# Designing an antibody Fv against a DUF2508 family protein

The target was a DUF2508 family protein from Eubacteriales.

Target sequence: MRVFSFPFGKKKVPSPLELRQAQLLEDLTETRRQLAAARCLFQQASDQDLVAASVYEINALQARYSYLLHQAKLHEVRRSAWAAS

Starting design: VH: DVQLQESGPSLVKPSQTLSLTCSVTGDSITNYLWSWIRKFPGNRLEYMGYVTQGGNTIYNPSLKSRISITRDTSKNQYYLDLNSVTTEDTATYYCANTEKGYWGQGTLVTVSA VL: DIVLTQSPATLSVTPGNSVSLSCRASQSIEDDLHWYQQKSHESPRLLIKAADELESGIPSRFSGSGSGTDFTLSINSVETEDFGMYFCQQSFTLYYTFGGGTKLEIK

Computed backbone of the complex, before any changes:
């Protein structure tokens, strides 16, 4: 439940930091799902063009996953500094 | 029970092709990934490459110009060819399914004049 | 390409003591890290897959932990049959790689 103060009632509004964290976790989860699917295609496909497509997709998803992990690490540093202030 | 057995020559001369066979029983080589791995003197392991369920191959980039992995699904065998060998290719060669933890007993291949 | 750095290169231990072996990846490989044991004149034996999943038939004194870049294989109360080489291997990328190995020897 999301709450912040208003004159007429209570709503829980996530902070910008909380919204960013939720989006990063969702993106990581979806990227892992896509990577699993691409690996499955790579292992099972016999068509050379499908295999080549799966290789490109795996490489792109691994790069995206590494980017998202780096962003998540940076986000935790920002959250930690914020909480300490 | 799944069993893998390497076979082939134990001595190969420099510049020749090293050819090995892996015979697989207890599972079809059209399932999972099937690999060649070698262990050098000094206990260093190198993943040489593998063949996929669909019959496609991935090779270690350092070997790409010299390595070929093929299979014969009717015999349930897969093969390693390593071209233009040197004494640096002396190693114990293993066939393996690393996803399942299945390994052959290994075969020592010496490259010597 | 993924480099796996294992440390220490050699670990001497008295049977009955506990040890930890390290494997560090040059980039995140999630939990796609596997541990093997290889004794003299034997084939490698899979101990742990996916960082922490103990293989069937492997004694419970073996355990794995870690994710991302830092991984540990732990042996609680080392037995004499545990001496040998230990390797980590990653399957995160299409090109699989091994670590350089750790030799576990009797002190």
């Amino acid at each position: 439940m999301r709450v912040f103060s208003f004159p007429f009632g209570k709503k829980k509004v996530p902070s910008p930091l909380e919204l960013r964290q939720a989006q990063l976790l969702e993106d990581l989860t979806e990227t892992r799902r896509q990577l699993a699917a691409a690996r499955c295609l790579f292992q099972q496909a016999s068509d050379q063009d499908l295999v080549a497509a799966s290789v490109y997709e795996i490489n792109a998803l691994q790069a995206r996953y590494s980017y998202l992990l780096h962003q998540a690490k940076l986000h935790e540093v920002r959250r930690s500094a914020w909480a300490a202030s | 029970d799944v069993q893998l057995q390497e076979s082939g020559p134990s001595l190969v001369k420099p510049s020749q092709t090293l050819s090995l066979t892996c015979s697989v029983t207890g599972d079809s080589i059209t399932n999972y990934l099937w690999s060649w791995i070698r262990k050098f003197p000094g206990n260093r392991l190198e993943y040489m490459g593998y063949v996929t369920q669909g019959g496609n191959t991935i090779y270690n980039p350092s070997l790409k110009s010299r390595i070929s992995i093929t299979r014969d699904t009717s015999k349930n065998q897969y093969y390693l060819d390593l071209n233009s060998v040197t004494t640096e290719d002396t190693a114990t060669y293993y066939c393996a399914n690393t996803e399942k933890g299945y390994w052959g007993q290994g075969t020592l291949v010496t490259v010597s004049a | 390409d993924i480099v796996l750095t294992q440390s220490p290169a050699t670990l001497s231990v008295t049977p009955g003591n506990s040890v930890s072996l390290s494997c560090r990846a040059s980039q995140s490989i999630e939990d796609d890290l596997h541990w093997y044991q290889q004794k003299s004149h034997e084939s490698p034996r899979l101990l742990i897959k996916a960082a922490d999943e103990l293989e069937s038939g492997i004694p419970s004194r073996f355990s794995g932990s870690g994710s991302g870049t830092d991984f540990t294989l732990s042996i609680n109360s080392v037995e004499t049959e545990d001496f040998g080489m230990y390797f980590c291997q990653q399957s995160f990328t299409l090109y699989y790689t091994f670590g350089g190995g750790t030799k576990l020897e009797i002190k």

None of these binders was made or tested, and all structures and binding effects are computed predictions.

## Around the target's Phe42

With light-chain L94R applied (numbering is sequential along each chain), binding to the target was predicted to be reduced. Leu94, in CDR-L3, had rested against the target's Phe42, Val55 and Ile58. The arginine design could not be placed reliably on the target, so its contacts are unknown. A charged side chain was probably a poor match for this hydrophobic patch, and the starting design remained the running best.

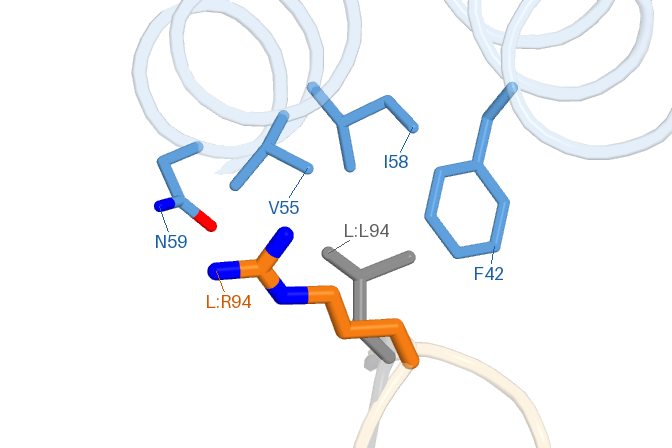
Light-chain L94R laid onto the earlier design's pose near target Phe42, Val55, Ile58 and Asn59, with the old side chain gray, the new one orange and target residues blue. Here and below, any dashes link polar atoms that lie close in one sampled model; some don't hold up in repeat predictions, and the text doesn't count them.

After heavy-chain T52L, the binder was expected to bind more loosely. Thr52, in CDR-H2, had sat against the target's Phe42 and Gln43, and with leucine there the binding arrangement became uncertain. Leucine is longer than threonine and lacks its hydroxyl group, so crowding is one possible cause, though there were no dependable contacts to check this against. Thr52 stayed.

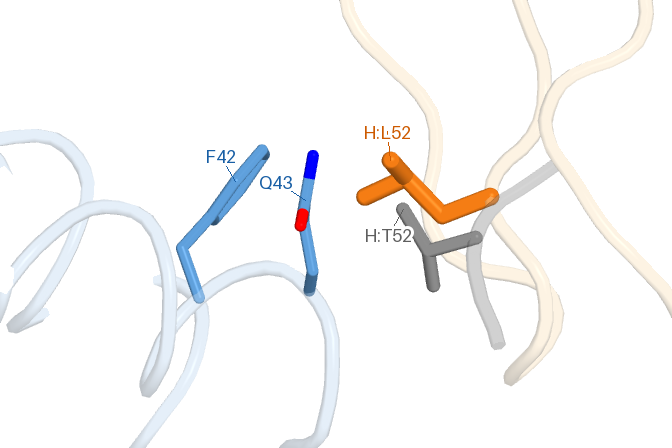
Heavy-chain T52L beside target Phe42 and Gln43.

## The light chain along the target's helices

The prediction for light-chain E30W was that binding went up. Glu30, in CDR-L1, had lain against the target's Arg32 and Tyr65 and formed a salt bridge with the arginine. Tryptophan kept touching both residues and added a hydrogen bond to Tyr65. Its neighbors changed too: light-chain Ser28 gained a hydrogen bond to Tyr65, while light-chain Asp31 and Asp32 each formed a salt bridge with the target's Arg32.

Giving up the glutamate probably cost little because these aspartates took over the charge pairing, while the broad indole ring suited the flat surfaces of arginine and tyrosine. This design became the running best.

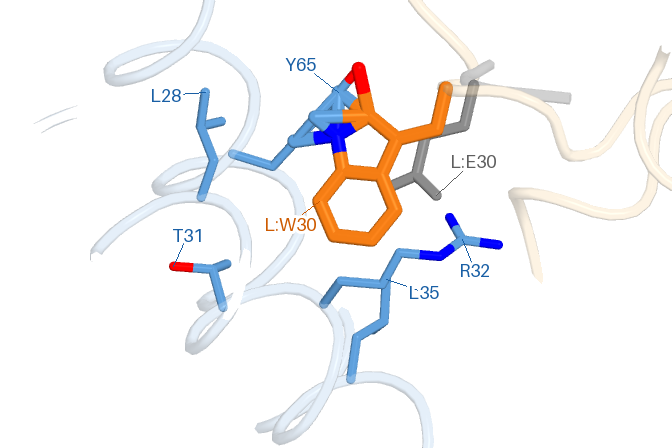
Light-chain E30W among target Leu28, Thr31, Arg32, Leu35 and Tyr65.

With light-chain S28P introduced, the modelled affinity for the target rose. Ser28 had been hydrogen bonded to the target's Tyr65, whereas proline nestled against both Tyr65 and Leu69. A compact nonpolar ring on aromatic and aliphatic side chains seems to have been worth more than that hydrogen bond. Proline also restricts the backbone, which may have steadied CDR-L1. The swap joined E30W in the running best.

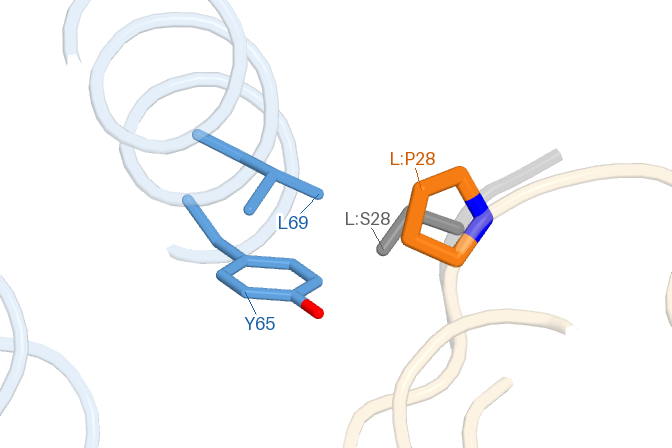
Light-chain S28P next to target Tyr65 and Leu69.

With light-chain F92I applied, predicted binding was sharply reduced. Phe92, in CDR-L3, had leaned on the target's Gln62 and Tyr65 and made backbone hydrogen bonds to Arg39 and Gln62. Isoleucine reached the target's Leu35 and kept the bond to Arg39, but lost its hold on Gln62 and Tyr65. The salt bridge between light-chain Asp32 and target Arg39 also disappeared.

Being hydrophobic was apparently not enough here. A shorter, branched side chain probably could not span the surface that an aromatic ring covered, and the swap was dropped.

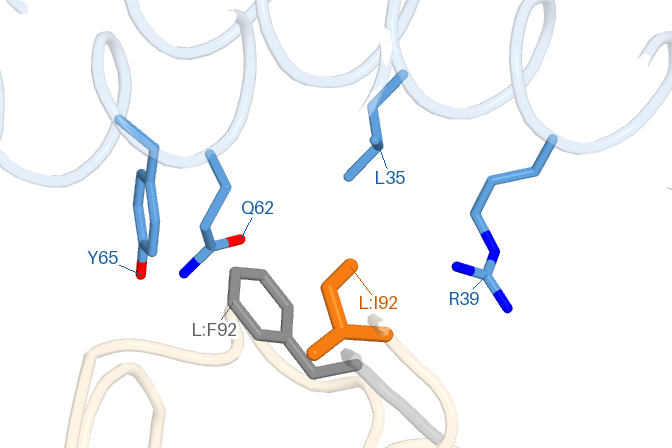
Light-chain F92I with target Leu35, Arg39, Gln62 and Tyr65.

After light-chain D31F, the binder was predicted to bind less tightly. Asp31 had formed a salt bridge with the target's Arg32, and phenylalanine merely lay against that residue. Unlike the swap at light-chain position 30, this exchange of an acid for an aromatic ring brought no new hydrogen bond or replacement salt bridge, which may explain the difference. Asp31 was retained.

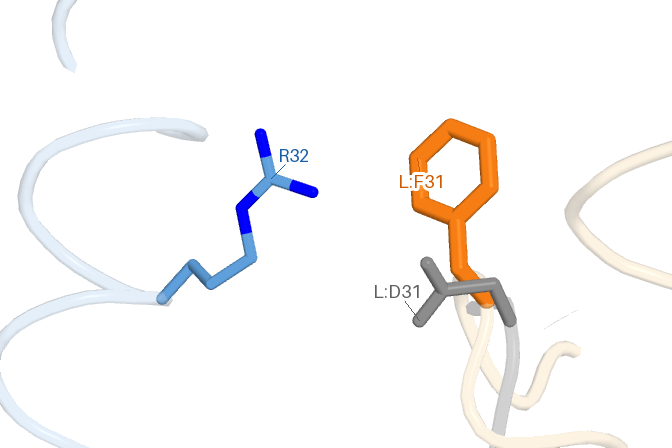
Light-chain D31F beside target Arg32.

For light-chain P28K, the computed call was a steep drop in binding. Proline had covered the target's Tyr65 and Leu69. Lysine kept only the Leu69 contact and brought its positive charge close to the target's Lys73. Both serine and proline had engaged Tyr65 without carrying a charge, so losing the tyrosine and adding repulsion probably both hurt. Pro28 stayed in the running best.

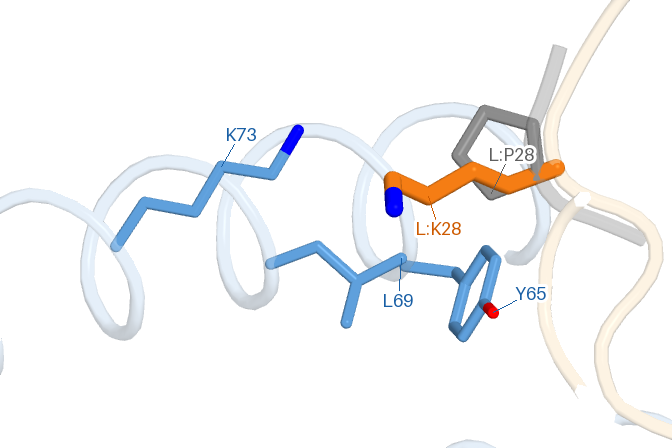
Light-chain P28K near target Tyr65, Leu69 and Lys73.

## CDR-H2 at the target's Gln43

With heavy-chain Q53S introduced, the predicted affinity held about steady. Gln53 had made a backbone-to-backbone hydrogen bond with the target's Gln43 and rested on Gln44. Serine preserved the bond and rested on Gln43 instead. A bond between main-chain atoms can survive a change of side chain, which plausibly explains the tolerance. The running best kept Gln53.

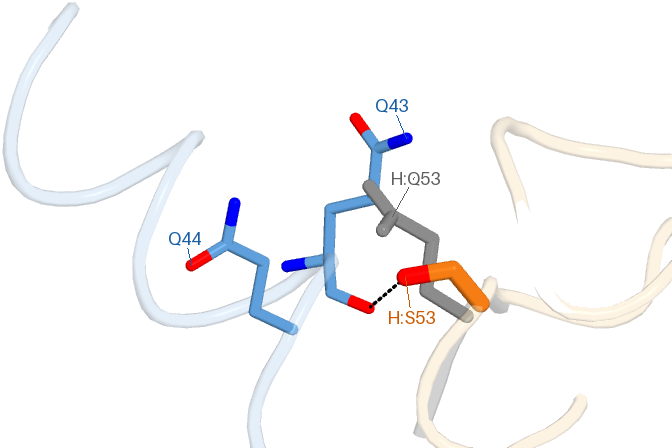
Heavy-chain Q53S alongside target Gln43 and Gln44.

## CDR-L3 between the target's Leu35 and Tyr65

With light-chain F92W applied, modelled binding to the target was enhanced. Tryptophan preserved what phenylalanine had done, pressing on the target's Gln62 and Tyr65 and making backbone hydrogen bonds to Arg39 and Gln62. It also extended to the target's Leu35.

Isoleucine had reached Leu35 too, but at the expense of Gln62 and Tyr65. Taken together, the variants suggest that this site favored a flat ring system wide enough to touch both sides at once. The running best now carried E30W, S28P and F92W.

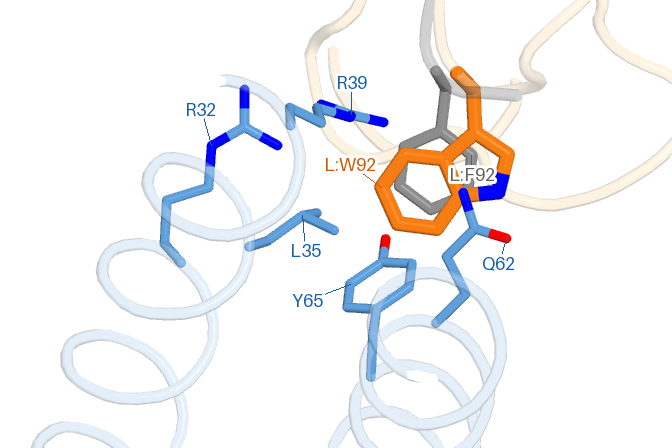
Light-chain F92W among target Arg32, Leu35, Arg39, Gln62 and Tyr65.

## The target's Gln43 and the loop beyond it

After heavy-chain G54T, the binder was expected to hold the target more loosely. Gly54 had made a backbone-to-backbone hydrogen bond with the target's Gln43. Threonine lost it, instead touching Gln44, Ala45 and Ser46 and hydrogen bonding to the backbone of Ala45. Heavy-chain Gln53 also came away from the target's Gln44.

A longer list of contacts therefore did not mean a better design. Glycine can adopt backbone angles that are difficult for threonine, and it may have let CDR-H2 approach Gln43 in a more favorable shape. Gly54 was kept.

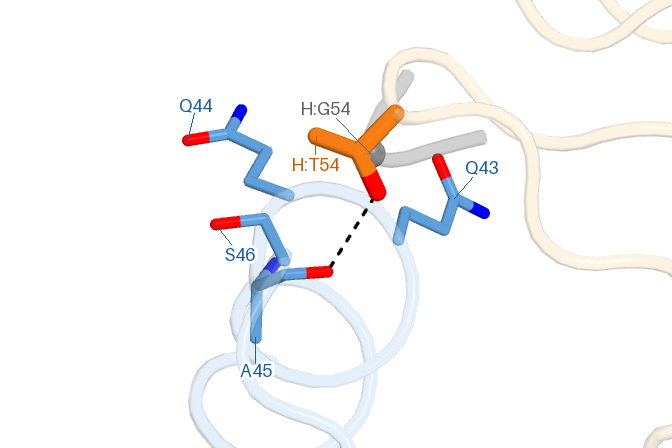
Heavy-chain G54T against target Gln43, Gln44, Ala45 and Ser46.

The prediction for heavy-chain Y32F was that binding stayed flat. Tyr32, in CDR-H1, had only grazed the target's Gln43, and phenylalanine made no lasting contact with the target. The tyrosine's hydroxyl group seemed to contribute little, and the running best was unchanged.

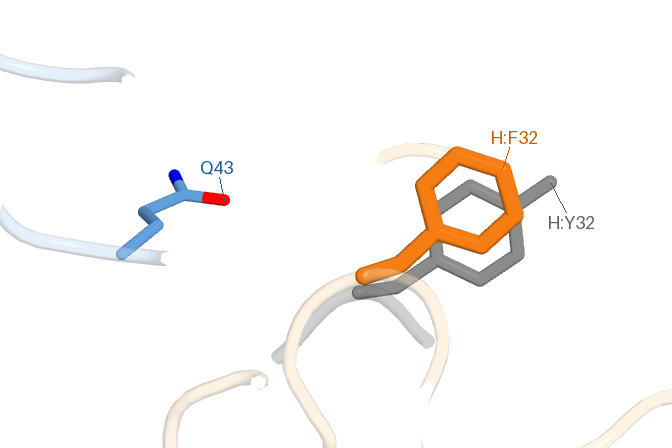
Heavy-chain Y32F near target Gln43.

With heavy-chain Y32S introduced, the computed affinity stayed roughly level. Serine did not keep the tyrosine's faint contact with the target's Gln43, and neighboring heavy-chain Leu33 lost its contact with that residue as well. Even the aromatic ring thus appeared dispensable for binding. The swap was not carried forward.

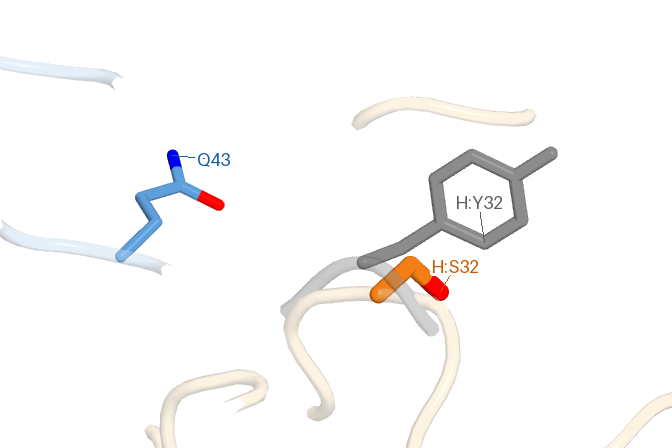
Heavy-chain Y32S and target Gln43.

With heavy-chain Y32I applied, predicted binding was essentially maintained. Where tyrosine had brushed the target's Gln43, isoleucine found no stable partner, and heavy-chain Leu33 again let go of Gln43. A branched hydrophobic residue behaved like a small polar one, suggesting that both this position and the Leu33 contact were peripheral. Tyr32 remained.

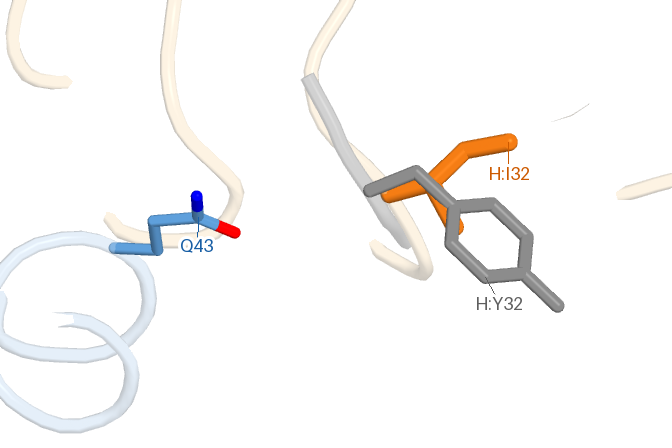
Heavy-chain Y32I shown with target Gln43.

## The patch formed by the target's Phe42, Val55 and Ile58

After light-chain L94F, the binder was expected to bind much as before. In the running best, Leu94 lay on the target's Phe42 and Val55. Phenylalanine touched both and also Ile58, while heavy-chain Tyr32 gained a backbone hydrogen bond to the target's Gln43. The contacts do not explain why these additions brought no clear gain.

Set beside L94R, the result suggests that this patch favored a nonpolar side chain but was less particular about its shape. Leu94 stayed.

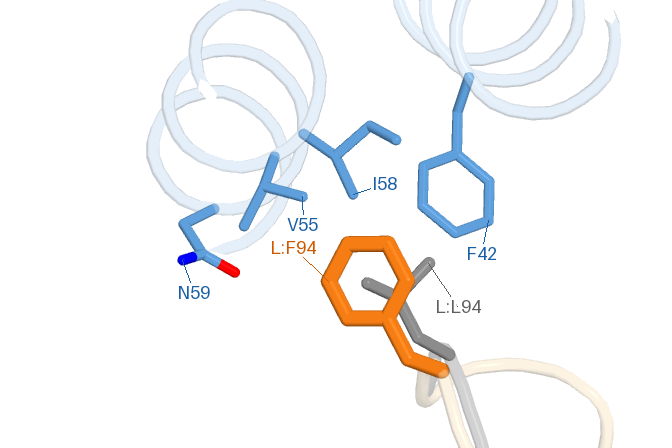
Light-chain L94F by target Phe42, Val55, Ile58 and Asn59.

## The heavy-chain rim near the target's Gln43

For heavy-chain Y32D, the modelled call was little change in binding. The tyrosine's glancing contact with the target's Gln43 was lost, and aspartate formed no persistent contact of its own. Aromatic, aliphatic, polar and acidic replacements had now all behaved alike, probably because this side chain lay mostly outside the interface. The running best kept its tyrosine.

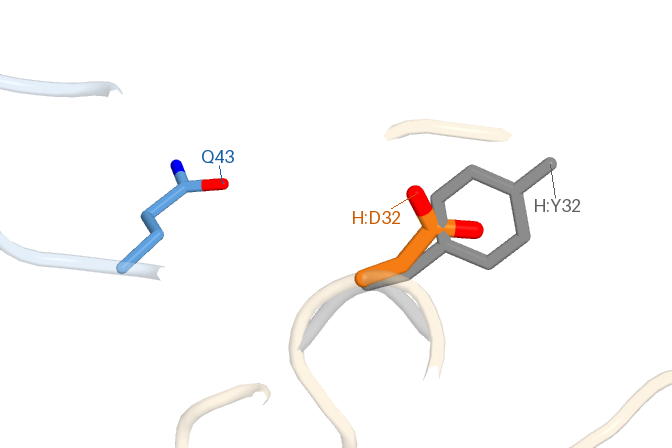
Heavy-chain Y32D in the vicinity of target Gln43.

With heavy-chain E99T introduced, the predicted affinity scarcely moved. Glu99, in CDR-H3, had only skimmed the target's Gln43, and threonine did not consistently touch the target. The glutamate had no salt bridge with the target to lose, which may be why its charge mattered so little. This swap was not adopted.

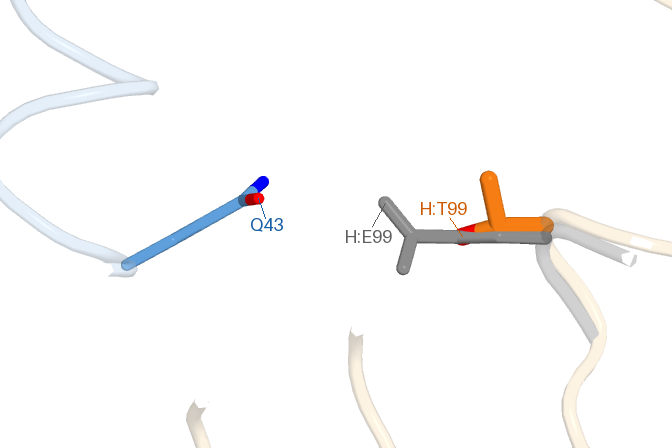
Heavy-chain E99T near target Gln43.

## What the target wants from a binder

The best design overall carried light-chain S28P, E30W and F92W, with the heavy chain unchanged. It was predicted to bind far better than the starting design, and its interface was modelled with confidence.

Final design: VH: DVQLQESGPSLVKPSQTLSLTCSVTGDSITNYLWSWIRKFPGNRLEYMGYVTQGGNTIYNPSLKSRISITRDTSKNQYYLDLNSVTTEDTATYYCANTEKGYWGQGTLVTVSA VL: DIVLTQSPATLSVTPGNSVSLSCRASQPIWDDLHWYQQKSHESPRLLIKAADELESGIPSRFSGSGSGTDFTLSINSVETEDFGMYFCQQSWTLYYTFGGGTKLEIK

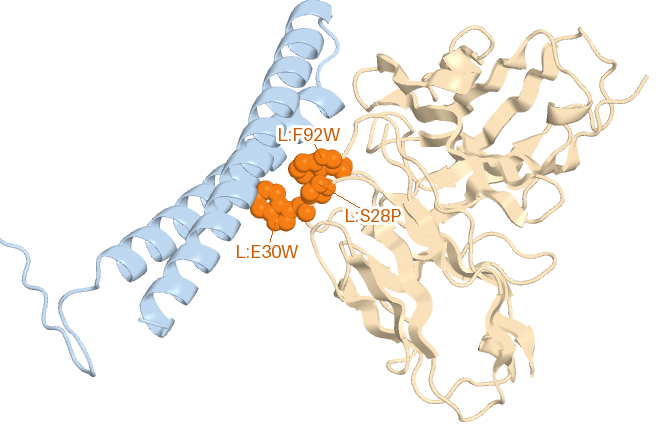
The whole final complex, with the target pale blue, the binder pale orange and the side chains that differ from the start as orange spheres.

The predictions favored ring-shaped side chains gathered around the target's Tyr65. Light-chain Pro28 covered Tyr65 and Leu69, light-chain Trp30 lay across the target's Leu28, Thr31, Arg32 and Tyr65 in the final model, and light-chain Trp92 spanned Leu35, Gln62 and Tyr65. Beside these rings, acidic residues suited the target's arginines: light-chain Asp31 paired with Arg32, and light-chain Asp32 with both Arg32 and Arg39.

At the target's Phe42 and Val55, the predictions favored a nonpolar residue at light-chain position 94, either leucine or phenylalanine. In the heavy chain, they favored keeping the small Thr52 and Gly54, along with the backbone hydrogen bonds from positions 53 and 54 to the target's Gln43. Heavy-chain positions 32, 53 and 99 tolerated the swaps tried but offered no gain.

The changes to avoid, according to the predictions, were a positive charge near the target's Lys73 or on its Phe42 patch, loss of the aromatic ring at light-chain position 92 or the acid at light-chain position 31, and added bulk at heavy-chain positions 52 and 54.